# Side chains at the interface of a nanobody and a cold-shock protein

Target, a cold-shock protein from unclassified Acidobacteriota (possibly one domain of it): MNATIQQMHRDRGTGSLIGEDGKTYTFRRNAVRDGWFHDLSEGATVTFDAAEPHEKLEAVRVRLVRP

Starting nanobody (VHH): QVQLQESGGGLVQAGGSLRLSCKASGIILSTYWTTWYRQAPGKERELVALIRTGGKINTVDSVKGRFTISRDNVQNTVYLEMNNLKPEDTAVYYCNAQSLRRRVSYWGQGTQVTVSS

Structure prediction before any mutation:
């Protein structure tokens, strides 16, 4: 699913994103794939998967989409 | 050339109101996700409100009921109407227009909002 970065909490190694479904998801540094957590910024496009259980609204396999 | 121009910032007393504008040229905002971000001194930039291509809206809990995002497709402008302003709303406010499918993102220069107690 495509998403935009809502906020980075770089001091905690976490972030939040809004998916194309309109829901806010959280992610940790270790959820980032094919790149580095510190390369993510607010307003960047990422792809992600919703982790099970879905009601927790956690993102995994977060990938920066480059132009 | 794509440009986003923010305006409407300024100094206001707590409890006051401001309306920010983000006028776009070179793109049609109704085909973009348009977002207001803000950044207070010493803090990470944060999403405040988002209007998606279909007109659906996201607003963060800290400003819900006080801030309203809207889009005027004729003027190609997105607004942030801010009511009941608080000192913690003091920040530079940025407009962002993003197409997730086209993988492009555009930023305005920011407009300062200062709320005095």
């Amino acid at each position: 699913m495509n998403a935009t970065i809502q906020q980075m909490h770089r001091d905690r190694g976490t972030g939040s994103l809004i998916g194309e479904d309109g829901k806010t998801y959280t992610f940790r540094r270790n959820a980032v794939r094919d790149g580095w957590f510190h390369d993510l910024s607010e307003g960047a496009t990422v792809t992600f998967d919703a982790a099970e259980p879905h009601e927790k609204l956690e993102a995994v396999r977060v990938r920066l989409v480059r132009p | 050339q794509v440009q986003l121009q923010e305006s409407g910032g300024g100094l206001v007393q707590a409890g006051g109101s401001l309306r920010l504008s983000c006028k776009a040229s070179g793109i049609i905002l109704s085909t973009y996700w348009t977002t207001w971000y803000r950044q207070a001194p010493g803090k990470e930039r944060e999403l405040v409100a988002l209007i998606r291509t279909g007109g659906k809206i996201n607003t963060v809990d800290s400003v819900k009921g006080r801030f309203t995002i809207s889009r005027d497709n004729v003027q190609n402008t997105v607004y942030l109407e801010m009511n009941n302003l608080k000192p913690e709303d003091t920040a530079v406010y940025y407009c962002n227009a993003q197409s997730l499918r086209r993988r492009v993102s555009y930023w305005g220069q920011g407009t300062q909002v200062t709320v005095s107690s």

The site spans the target's strand residues N2 to M8, I18, G19, G22 and G43 to T45, helical R10, and loop residues E20, D21, E42 and V65 to P67. Numbering is sequential along each chain.

All structures and outcomes here are computed, not measured. Each round swaps nanobody residues in the baseline, the best design so far.

## CDR3 and its surroundings

Round 1. What does L100I do in CDR3?

Result: Predicted affinity decreases. L100 rests against the target's N2, A3, E20 and T45, while isoleucine keeps only N2 and T45. Branching nearer the backbone may fit this version of the loop less well.

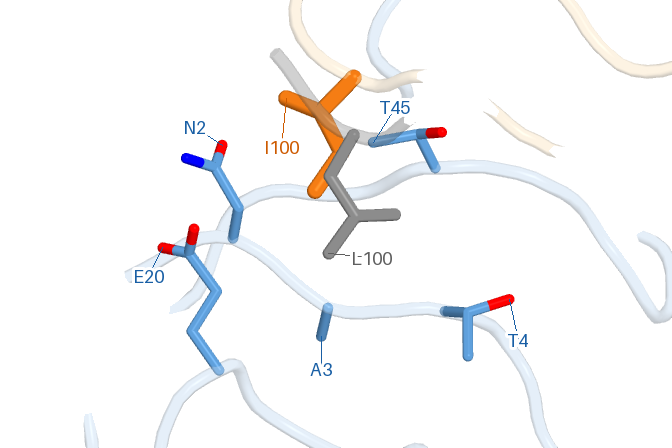
L100I by target N2, A3, T4, E20 and T45, with the old side chain gray, the new one orange and target residues blue. The close-ups each come from a single predicted structure, whose polar contacts are dashed; the description keeps to bonds found in a majority of the models.

Round 2. How does S105P fare in the same loop?

Result: It ranks far worse. Serine hydrogen-bonds to the target's G43 backbone, and with proline the complex cannot be modelled reliably. Proline lacks the hydroxyl and restricts the backbone, and either could matter.

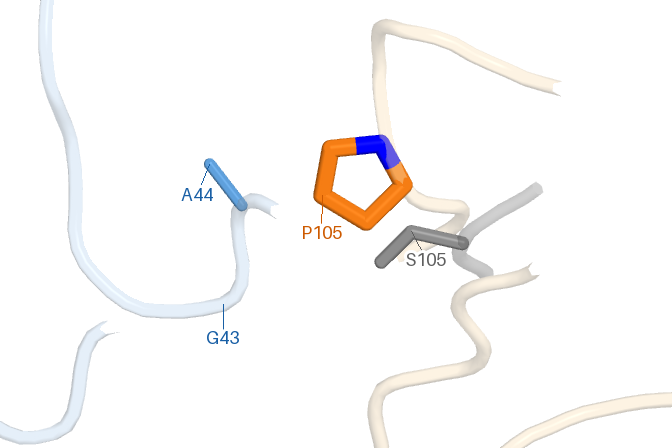
S105P by target G43 and A44.

Round 3. What follows from R103K + S105A in CDR3?

Result: The pair underperforms in silico. Lysine keeps arginine's contact with target V65, but alanine only grazes target G43. The missing serine hydrogen bond is a plausible cause, though neither swap is tested alone.

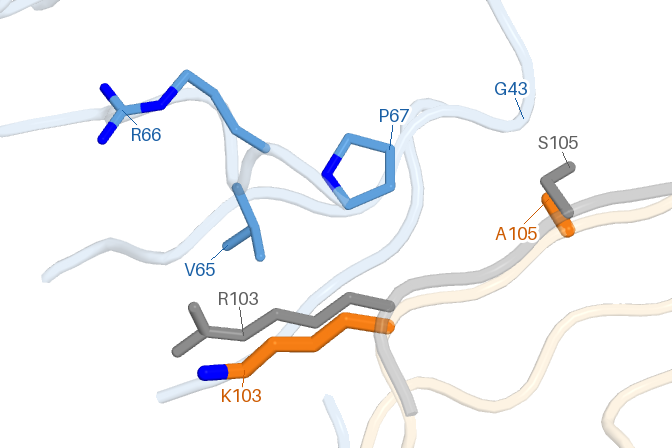
R103K + S105A by target G43, V65, R66 and P67.

Round 4. What is the effect of S99N in CDR3?

Result: Computed binding goes up, and S99N enters the baseline. Neither side chain holds a lasting contact with the target. Elsewhere, nanobody E44 gains a hydrogen bond to the target's R10 backbone, and L100 leaves target E20. The contacts offer no clear explanation.

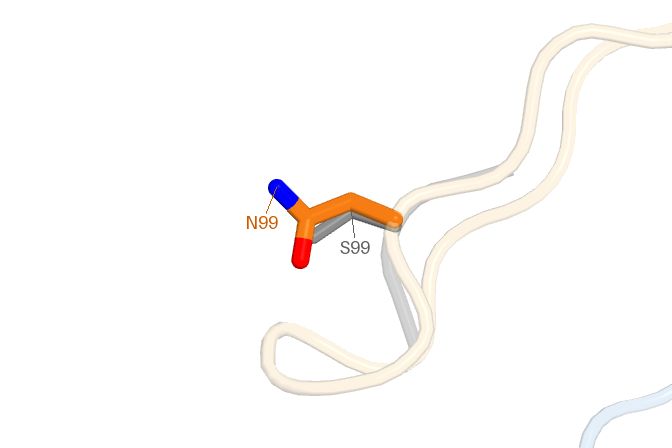
S99N, with no target residue close enough to draw.

Round 5. How does Q98N + R103G in CDR3 compare?

Result: It ranks better, and both swaps are kept. The shorter asparagine retains hydrogen bonds to target T45 and the G43 backbone, giving up those to T4 and A44. Glycine only brushes target V65, where arginine rested.

Nanobody L100 trades packing against target N2 for a backbone hydrogen bond to it and meets T4, V104 reaches target P67, and E44 loses its new bond. The loop may be settling differently, but the credit cannot be divided.

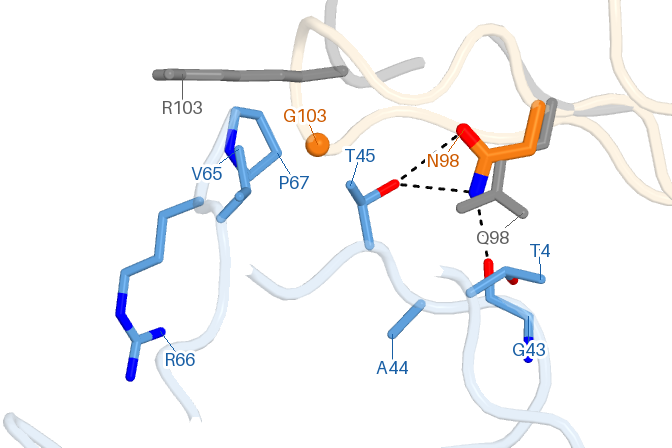
Q98N + R103G by target T4, G43 to T45 and V65 to P67.

## CDR2 and CDR3 across the target's strands

Round 6. What happens with R52Q + L100I + V104N, spanning CDR2 and CDR3?

Result: Predicted affinity increases, and all three swaps are carried forward. R52 hardly reaches the target, whereas glutamine lies against target E20 and hydrogen-bonds to its backbone, as nanobody K56 now does too. I100 keeps leucine's contacts and adds packing against target N2 and A3. N104 largely lets go of target P67.

Nanobody N98 also bonds to target T4, while W33 and L50 leave target I18. L100I ranked worse in round 1, so either its surroundings now suit it or the other swaps outweigh its cost.

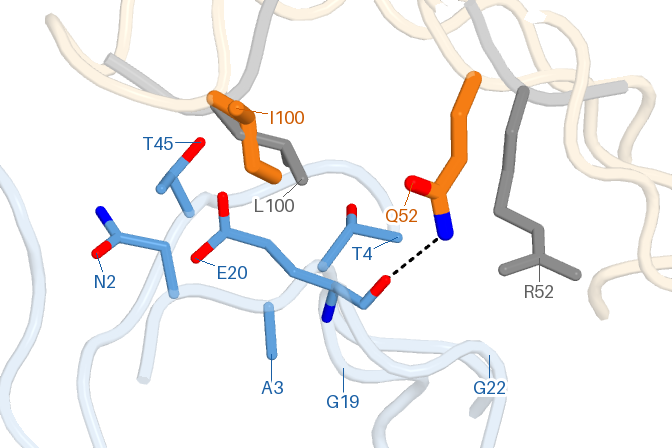
L100I + R52Q by target N2, A3, T4, G19, E20, G22 and T45.

Round 7. How does L50Y + N104D + S105M fare across the same loops?

Result: Computed binding goes down sharply. Tyrosine reaches target I18, aspartate meets P67, and methionine lies against G43 and A44 without serine's hydrogen bond. Nanobody framework residues Y37, R45 and E46 lose packing against target G43, E42 and Q7, respectively. The added bulk may unseat the framework.

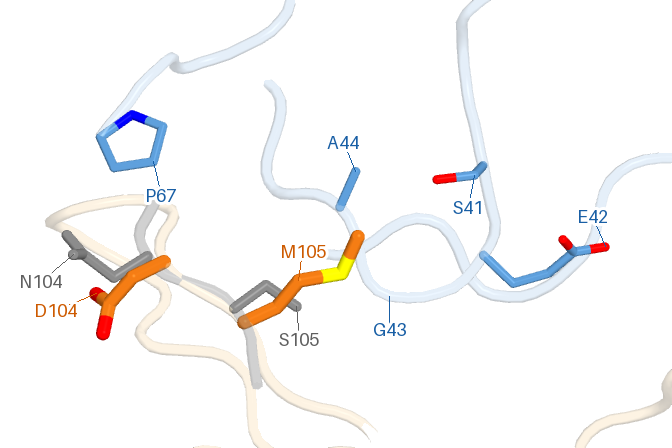
S105M + N104D by target S41 to A44 and P67.

Round 8. What does N58I do in CDR2?

Result: Predicted affinity is about the same, and the baseline stands. Isoleucine keeps the packing against target I18 and G22 but cannot form asparagine's hydrogen bond to the G22 backbone. Nanobody L50 regains target I18, so nonpolar contact may compensate.

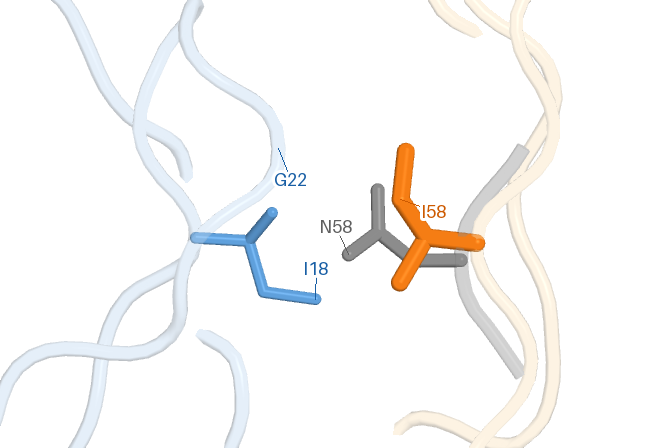
N58I by target I18 and G22.

Round 9. What about G54D, also in CDR2?

Result: It ranks about level and is not adopted. Neither residue engages the target consistently, which probably explains the tolerance. Nearby, nanobody Q52 gains a hydrogen bond to the target's G19 backbone as K56 loses its bond to E20.

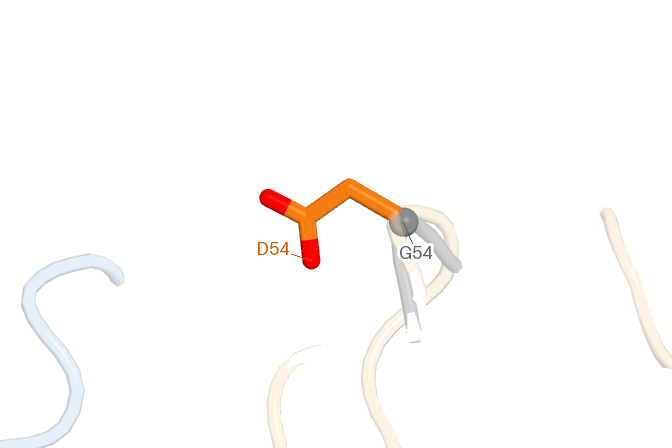
G54D, with no target residue close enough to draw.

Round 10. What comes of L50Y + R101G in CDR2 and CDR3?

Result: The pair underperforms badly in silico. Position 101 skims the target with either residue. Tyrosine again reaches target I18, but nanobody N58 loses that contact, and Q52 and K56 lose contacts with target E20. The ring may crowd CDR2, although glycine could also loosen CDR3.

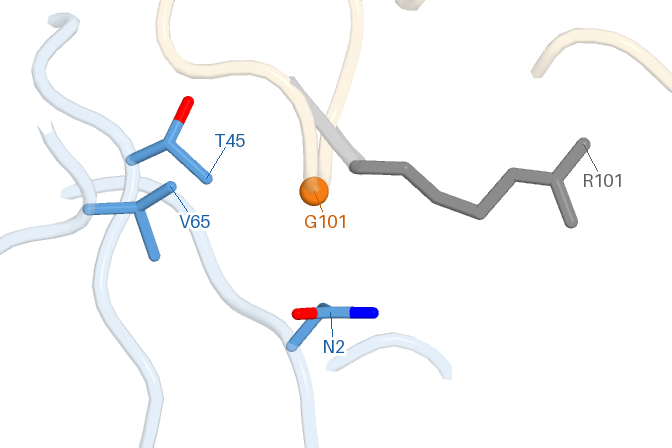
R101G by target N2, T45 and V65.

Round 11. How does L50I + N58F + S105R compare in these loops?

Result: It ranks worse. Isoleucine and phenylalanine both contact target I18, and arginine meets A44, but the hydrogen bonds from positions 58 and 105 to the target's backbone disappear. Nanobody L47 also loses target I18, and Q52 loses E20. The new packing apparently fails to repay these losses.

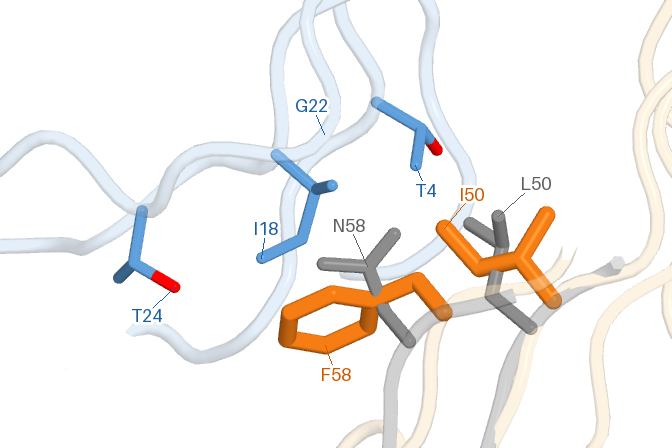
N58F + L50I by target T4, I18, G22 and T24.

## Around the target's T4, I18 and G43

Round 12. What is the effect of W33K + N98D + R102I in CDR1 and CDR3?

Result: Predicted affinity decreases steeply. Lysine gives up tryptophan's packing against target T4 and E20 and takes over N98's hydrogen bonds to T4, T45 and the G43 backbone. D98 is left with glancing contact, position 102 stays peripheral, and the pose shifts.

Aspartate cannot donate a hydrogen bond to a backbone carbonyl as asparagine can. That may contribute, as may the missing ring.

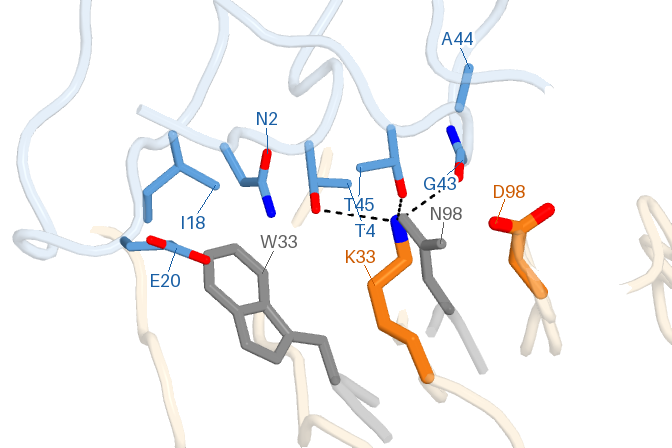
W33K + N98D by target N2, T4, I18, E20 and G43 to T45.

Round 13. What happens with W33M + N98F + N99Q in the same loops?

Result: The design ranks far worse. No dependable pose emerges, so the new contacts are unknown. The swaps remove W33's ring and put a bulky nonpolar group where N98 bonded to target T4, T45 and G43, either of which could be costly.

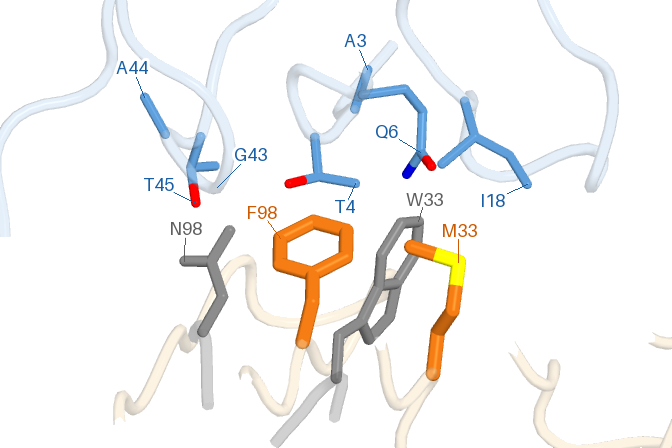
N98F + W33M by target A3, T4, Q6, I18 and G43 to T45.

Round 14. What does N96R do at the base of CDR3?

Result: Computed binding goes down. Asparagine only grazes target G43, while arginine presses against it and hydrogen-bonds to its backbone. However, nanobody S105 loses its own bond there, N98 loses target T4, and W107 loses target E42. The long side chain seems to displace useful neighbors.

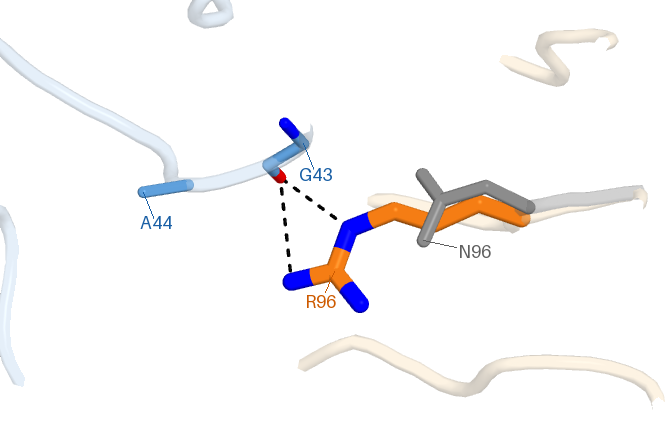
N96R by target G43 and A44.

Round 15. How does G54D + N58I fare in CDR2?

Result: Computed binding is essentially unchanged, as with each swap alone, and the baseline stays. D54 remains clear of the target, and I58 contacts target I18 and G22 without a hydrogen bond. Nanobody Y37 and L50 gain packing against target Q6 and I18, perhaps offsetting the E20 contacts that Q52 and K56 lose.

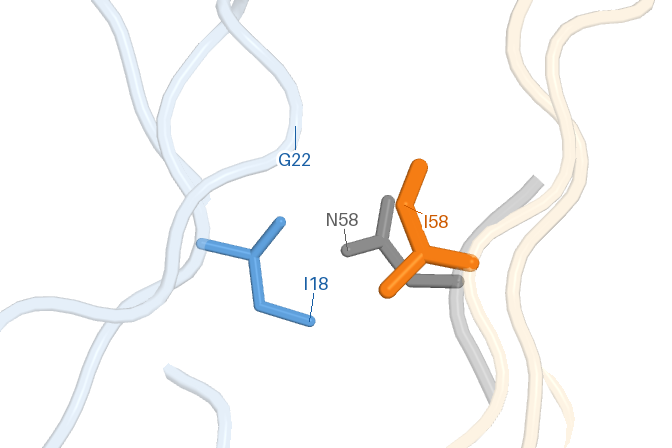
N58I by target I18 and G22.

Round 16. What follows from N58I + N98H + I100W in CDR2 and CDR3?

Result: It underperforms in silico by a wide margin. The model cannot place the nanobody with confidence. Since N58I alone is neutral, suspicion falls on the rings replacing N98 and I100, which may be too large for the surface around target T4 and T45.

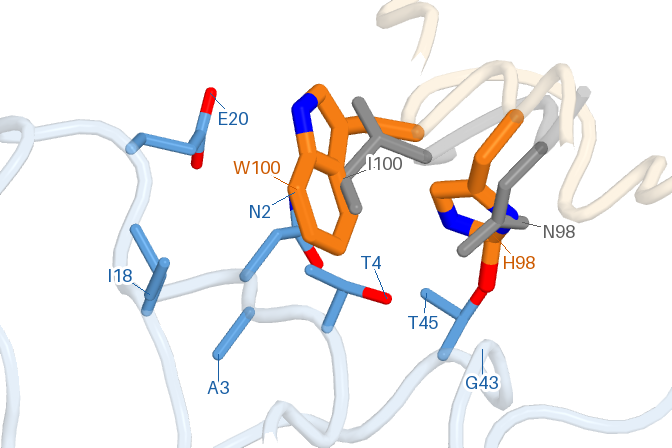
I100W + N98H by target N2, A3, T4, I18, E20, G43 and T45.

## What the target wants from a binder

The best design comes from round 6. It carries R52Q + Q98N + S99N + L100I + R103G + V104N and ranks far better than the start, with a confidently predicted interface.

Its sequence: QVQLQESGGGLVQAGGSLRLSCKASGIILSTYWTTWYRQAPGKERELVALIQTGGKINTVDSVKGRFTISRDNVQNTVYLEMNNLKPEDTAVYYCNANNIRRGNSYWGQGTQVTVSS

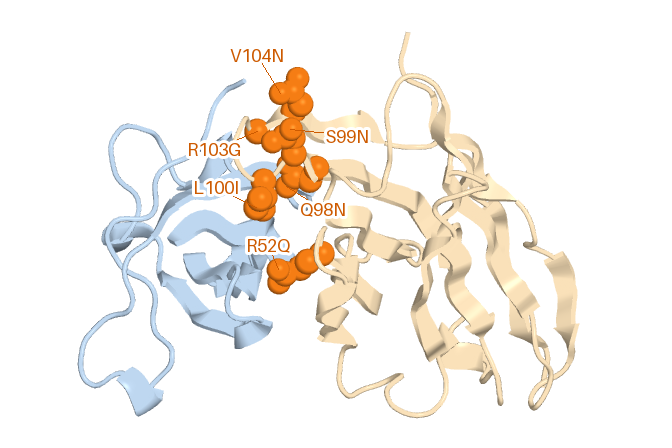
The whole final complex, with the target pale blue, the nanobody pale orange and side chains that differ from the start as orange spheres.

The predictions favor compact hydrogen-bond donors facing the target's G43 backbone: serine at nanobody position 105 and asparagine at 98, which also reaches target T4 and T45. They favor an aliphatic residue at 100 over target N2 to T4 and T45, and tryptophan at 33 against T4 and E20. Q52 and K56 bond to the target's E20 backbone in the best design. Most of these preferences rest on combined swaps. Asparagine at 99 helps on its own, for unclear reasons.

The framework, never varied, supplies much of the remaining modelled interface. Its Y37 and L47 hydrogen-bond to the target's backbone, E44 forms a salt bridge with target R10, and R45 and W107 lie against target E42.

Nanobody position 54 tolerates aspartate, and 58 accepts isoleucine beside target I18. The predictions argue against proline at 105 and arginine at 96 and, less directly, against tyrosine at 50, rings or an acid at 98, and tryptophan at 100. A new contact appears to be worth little if it displaces those around it.